Designing a Minibinder Against Translation Initiation Factor IF-3

The starting design is a 74-residue helical minibinder, modelled against translation initiation factor IF-3 from Clostridia, or possibly one domain of that protein.

Target sequence: MIIIFKELLINEEITASQVRLIGENGEQLGIVSTSEALAKAEDAGLDLVLMSGASVPPVCKILDYGKFKYDAIKKDKEIKKAQKIIETKEIQLSMTIEEYDIAYRIANATKFLQEGNKVKVTLKMRGREQAYVKKGIEIVNDFCARLGEVGTTEKQPEHMGRNIFIIISPKKTK

Starting binder: EELTLYDYAFIAFEKLGIEKADELINKFLKYSVMFTEEFHEKFAKLVKEGKYEEALKLLKEELKKYEEIEKRNQ

In the binder's first helix, Tyr6 lies against target Leu8 and Met51, and Phe10 rests on the target's strand residues Ile22, Ser52 and Val59. Between them, binder Asp7 hydrogen-bonds to target Ser52 and the backbone of Gly53 and Ala54. The binder's second helix reaches the target loop carrying Gly26 and Gln28, while binder loop residues Val33 and Met34 meet a target helix around Lys75.

Every structure and binding outcome here comes from computation rather than experiment. Each round makes substitutions in the best binder so far, called the reference.

Round 1. The substitutions L5M, D7L and F10Y all fall in the first helix. Leu5 has no steady partner, Asp7 bonds to the target's Ser52 to Ala54 segment, and Phe10 covers target Ile22, Ser52 and Val59. The predicted outcome, compared with the reference, is a large loss, and the starting design stays. The variant cannot be placed reliably on the target. Leucine cannot make the aspartate's side-chain hydrogen bonds, which is a plausible cause, although the three effects are not separated.

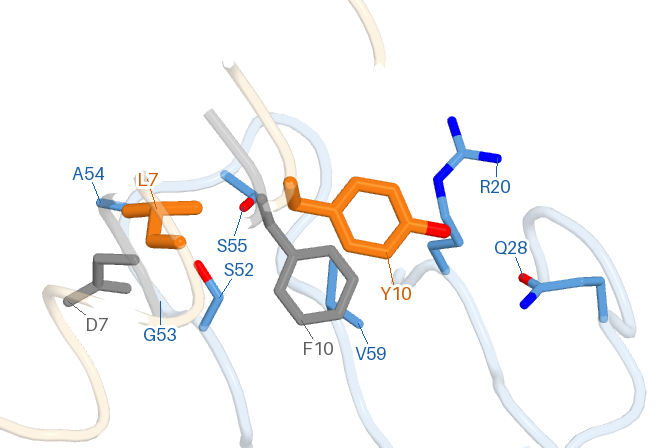
F10Y and D7L are overlaid on the earlier pose near target Ser52, Gly53, Ala54 and Val59, with old side chains gray, new ones orange and target residues blue. Each close-up shows one of several predicted models, with close polar atoms joined by dashes; some don't hold up in repeat predictions, and the text doesn't count them.

Round 2. M34S shortens a loop residue that leans on target Lys75. Set against the reference, the variant is predicted to bind more tightly, and M34S is carried forward. Ser34 hydrogen-bonds to target Asp76, and the binder shifts. Its Leu3, Phe10 and Glu19 gain contacts with target Ala54, Met51 and Gln28, respectively, while its Asn26 and Val33 lose their packing against target Gly26 and Lys75. A hydroxyl suits a carboxylate partner, so the gain may reflect both that bond and the new seating.

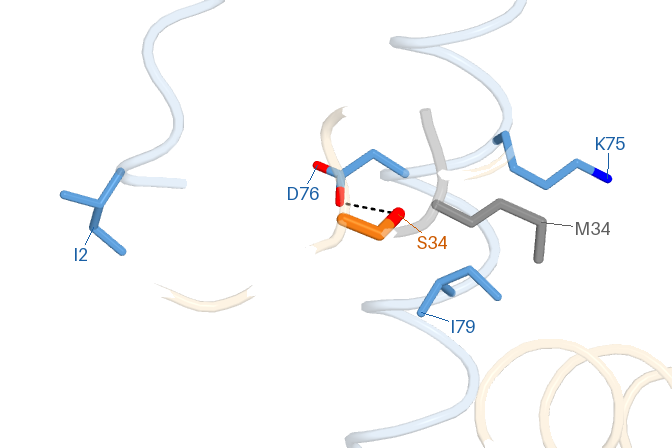
M34S is shown with target Lys75, Asp76 and Ile79.

Round 3. I25L moves a branch point in a second-helix side chain that only grazes target Ile22. In the model, this binder underperforms the reference and is set aside. Leu25 grazes the same residue, and binder Leu5 picks up target Ile4. These contacts do not explain the loss.

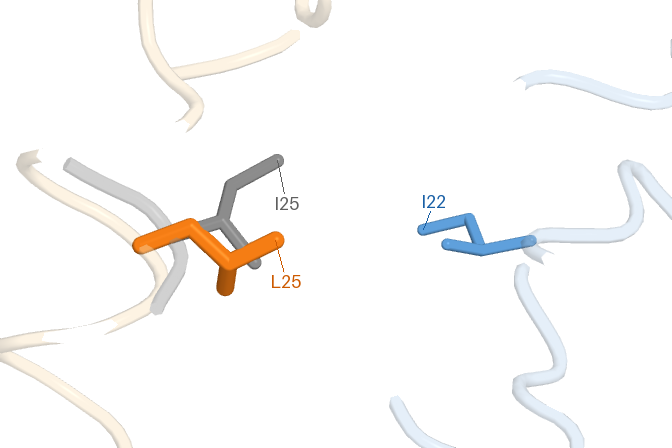
I25L is shown beside target Ile22.

Round 4. D7V replaces the aspartate bonded to target Ser52, Gly53 and Ala54, and S32M enlarges a loop residue that brushes target Phe68 and Ala72. The computed result is a large loss relative to the reference, with no dependable pose. Both variants with a hydrophobic residue at position 7 have now fared badly, suggesting that the target loop needs an acceptor for its backbone amides. Neither, however, changes Asp7 alone.

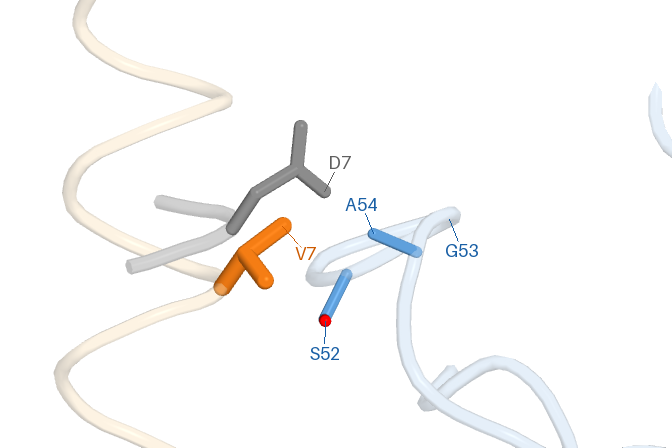
D7V is shown with target Ser52, Gly53 and Ala54.

Round 5. S34H puts an imidazole ring in place of the hydroxyl that bonds to target Asp76. The variant is expected to bind far more weakly than the reference, so serine stays. No convincing complex emerges. Histidine can form hydrogen bonds, but its rigid ring may not fit where serine does.

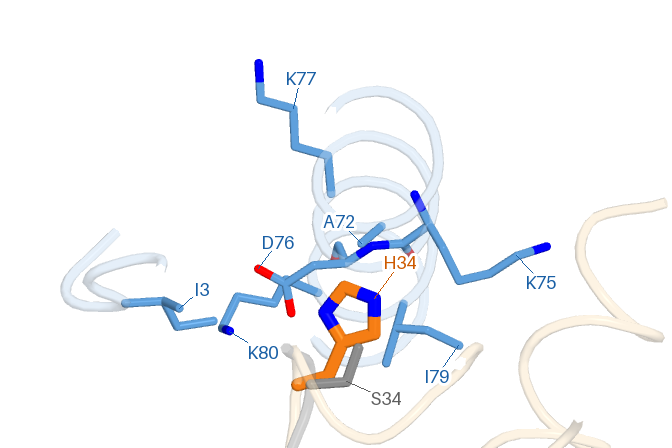
S34H is laid onto the earlier pose among target Ala72, Lys75, Asp76 and Ile79.

Round 6. F10N exchanges the ring lying on target Met51, Ser52 and Val59 for a small amide. As modelled, this binder falls far short of the reference and is dropped. Its position on the target is uncertain. The likely reason is that asparagine is too short and polar to cover this largely nonpolar strand surface.

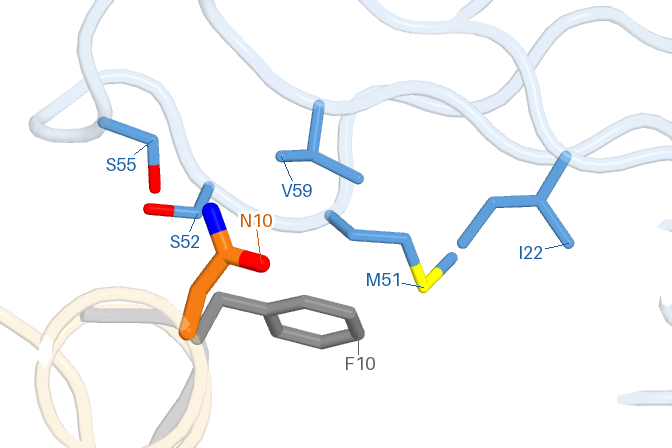
F10N is overlaid on the earlier pose beside target Ile22, Met51, Ser52 and Val59.

Round 7. S34N replaces the serine bonded to target Asp76 with another hydrogen-bond donor. Against the reference, the prediction is a large loss, and serine is again retained. The variant has no reliable pose, so polarity alone appears insufficient. Size alone is no explanation either, since the longer, flexible methionine allowed a complex. Serine probably offers a reach and geometry that the amide and ring cannot match.

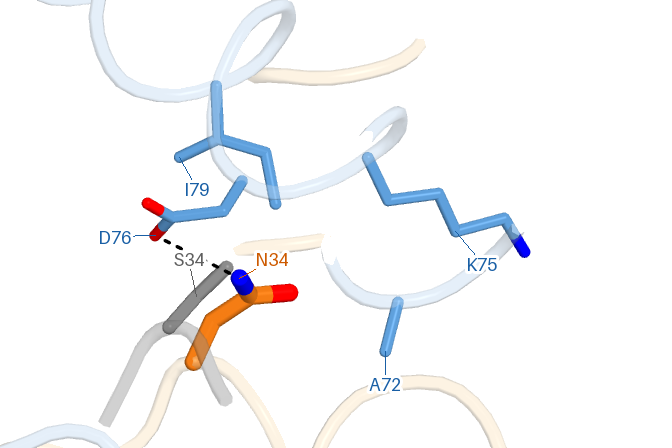
S34N is shown with target Ala72, Lys75, Asp76 and Ile79.

Round 8. Y6V removes the first-helix ring that contacts target Leu8 and Met51. Predicted binding is far weaker than for the reference, and Tyr6 is kept. The model finds no trustworthy placement. Valine probably cannot span the same hydrophobic surface, and its branching close to the backbone is also poorly suited to a helix.

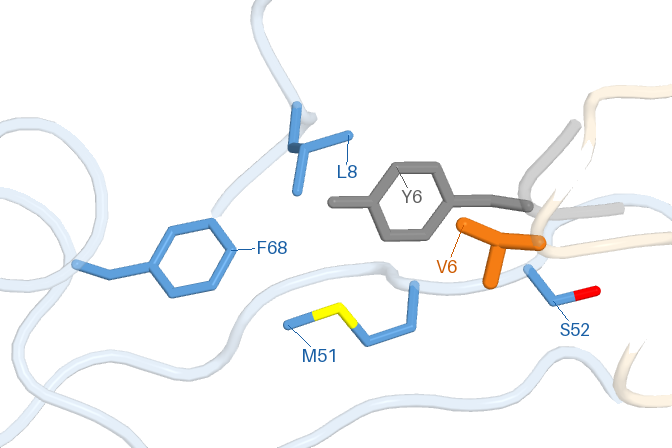
Y6V is shown with target Leu8, Met51, Ser52 and Phe68.

Round 9. E14R, D22R and I69L alter three helices. Glu14 lightly touches a target patch that includes Arg20, Ser55 and Val59, Asp22 skims target Gly26, and Ile69 sits against target Ala82 and Gln83. The modelled binder greatly underperforms the reference and is discarded. It has no well-defined pose. Repulsion between the new Arg14 and target Arg20 is one possibility, but no single substitution can be blamed.

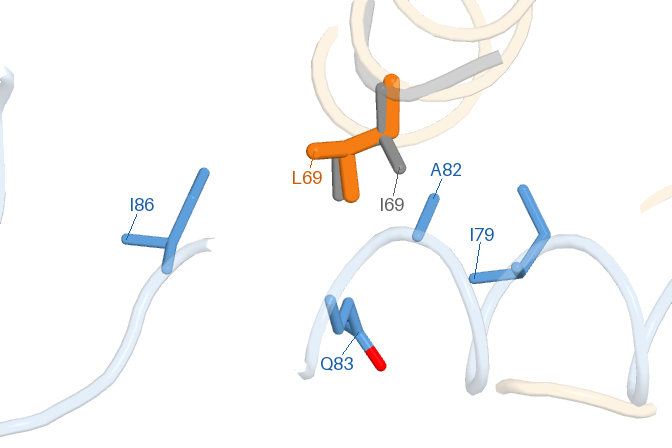
I69L is laid onto the earlier pose near target Ile79, Ala82, Gln83 and Ile86.

Round 10. I69Y and E70D change neighbours in the fourth helix. Ile69 contacts target Ala82 and Gln83, while Glu70 forms a salt bridge with target Lys75 and lies near the like-charged target Glu78. The computed outcome is a large loss, leaving the reference unchanged. No credible arrangement is found. Tyrosine may crowd the target helix, the shorter aspartate may miss the lysine, or both.

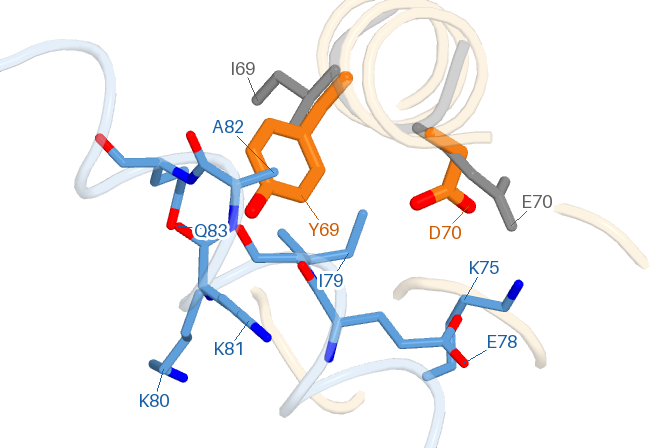
I69Y and E70D are overlaid on the earlier pose with target Lys75, Glu78, Ala82 and Gln83.

Round 11. L29E puts a charge on a second-helix position that touches target Met51, Lys61 and Phe68. The variant is predicted to bind more weakly than the reference and is not kept. Glu29 forms a salt bridge with target Lys61 but leaves Phe68. Binder Asp22 gains a hydrogen bond to target Gln28, while binder Val33 and Glu70 lose packing against target Phe5 and Lys75, respectively. The new polar interactions apparently do not repay the lost packing.

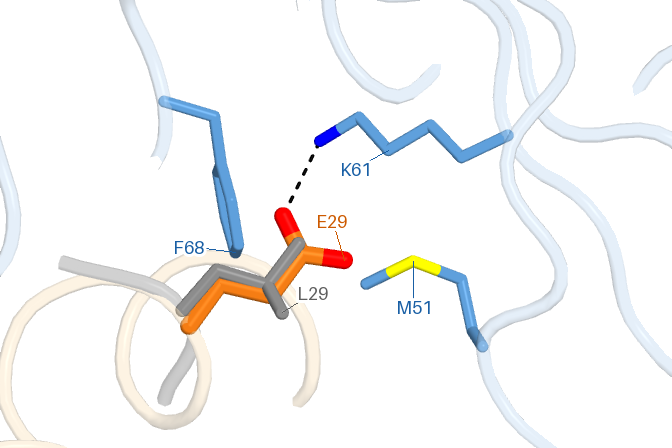
L29E is shown with target Met51, Lys61 and Phe68.

Round 12. D22K lengthens the residue that skims target Gly26 and reverses its charge. In the calculation, this binder outperforms the reference and takes its place. Lys22 hydrogen-bonds to the backbone of target Asn25 and rests on Gly26, and binder Glu14 gains a salt bridge with target Arg20. Lysine's reach and ability to donate to a backbone carbonyl probably help. Arginine shares these features, but its effect in round 9 was mixed with two other substitutions.

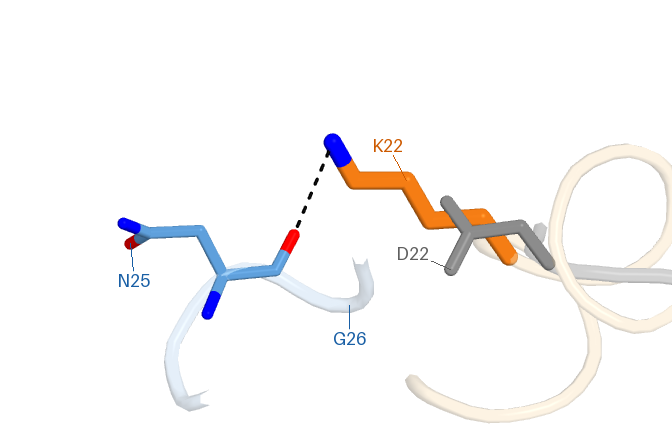
D22K is shown with target Asn25 and Gly26.

Round 13. V33Y enlarges a loop residue touching target Phe5, Ala72 and Asp76, and N73L replaces a fourth-helix amide touching target Ala82. The predicted outcome is a gain over the reference, and both are carried forward. Tyr33 keeps the valine's partners and adds target Ile73, while Leu73 adds target Glu78. Binder Arg72 now reaches target Ile86, although binder Leu29 leaves target Met51. Broader coverage of the target's helical surface is the likely benefit, with each substitution's share unknown.

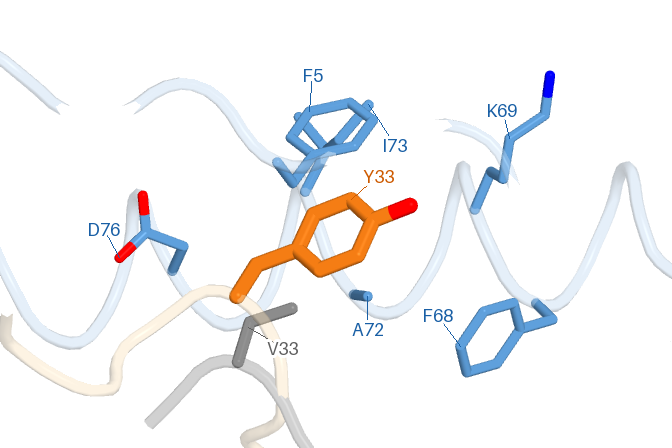
V33Y is shown with target Phe5, Ala72, Ile73 and Asp76.

Round 14. K65Y, I69L and R72L run along the fourth helix. Lys65 has no steady partner, Ile69 meets target Ile79, Ala82 and Gln83, and Arg72 meets target Ile86. The variant is expected to bind more tightly than the reference, which it replaces. Tyr65 hydrogen-bonds to target Gln83, Leu69 extends its contacts to target Ile86, and Leu72 also lies on that isoleucine. Binder Leu73 gains target Lys81. A more hydrophobic face seems to suit this helix, though the credit belongs to the group. I69L also appeared in round 9, so it is at least tolerated in this different setting.

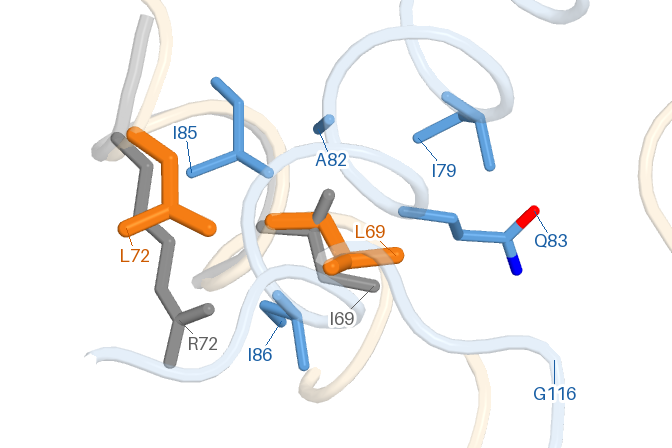
I69L and R72L are shown with target Ile79, Ala82, Gln83 and Ile86.

Round 15. A21E, Y33A and L73N are made together. Ala21 has no lasting target contact, Tyr33 now covers target Phe5, Ala72 and Ile73, and Leu73 lies along target Glu78, Lys81 and Ala82. By prediction, this binder performs far below the reference and is rejected. Glu21 finds no partner, Ala33 retains only target Ala72, and Asn73 trades packing for a hydrogen bond to the backbone of target Glu78. Binder Glu19 gains a backbone hydrogen bond with target Gln28, but binder Glu14 loses target Ser55 and Val59, and binder Ile18 loses target Ile22. Reduced packing at positions 33 and 73 is a likely cause, consistent with round 13.

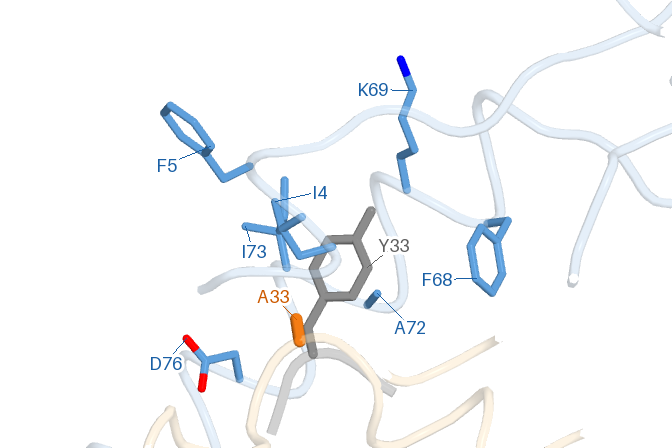
Y33A is shown with target Phe5, Ala72 and Ile73.

The best design overall is the reference from round 14, carrying D22K, V33Y, M34S, K65Y, I69L, R72L and N73L. It is predicted to bind far better than the starting design, and its interface is modelled with confidence.

Final binder: EELTLYDYAFIAFEKLGIEKAKELINKFLKYSYSFTEEFHEKFAKLVKEGKYEEALKLLKEELKYYEELEKLLQ

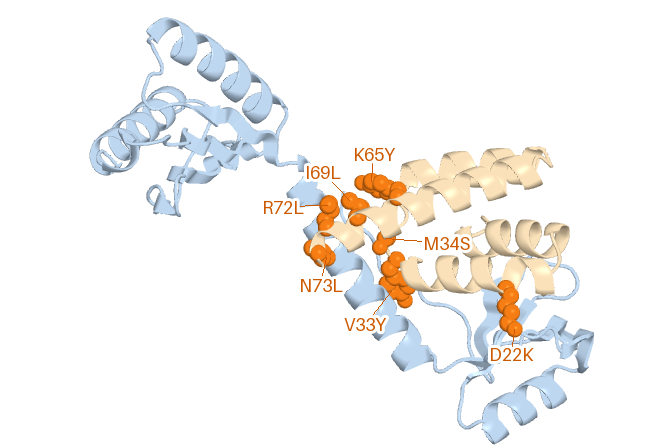
The whole final complex is shown with the target pale blue, the binder pale orange and the side chains that differ from the start as orange spheres.

On the target's strands and nearby loops, the predictions favor aromatic residues at binder positions 6 and 10, with Tyr6 against target Leu8 and the helical Phe68, and Phe10 over target Ile22, Met51 and Val59. Around these rings they favor matched polar groups: binder Asp7 for the target's Ser52 to Ala54 segment, Glu14 for target Arg20, and Lys22 for the backbone of target Asn25.

Along the target's helical surface, they favor binder Leu29 beside target Phe68, a large ring at position 33 over target Phe5, Ala72 and Ile73, and serine at 34 for target Asp76. The favored fourth helix has Tyr65 bonded to target Gln83, Glu70 paired with target Lys75, and leucines at 69, 72 and 73 covering target Glu78 to Ile86.

Single substitutions argue against valine at binder position 6, asparagine at 10, leucine at 25, glutamate at 29, and histidine or asparagine at 34. Less directly, combined substitutions argue against a hydrophobic residue at 7 and against giving up packing at 33 and 73. In these models, a new hydrogen bond or salt bridge is not enough by itself when it costs hydrophobic contact.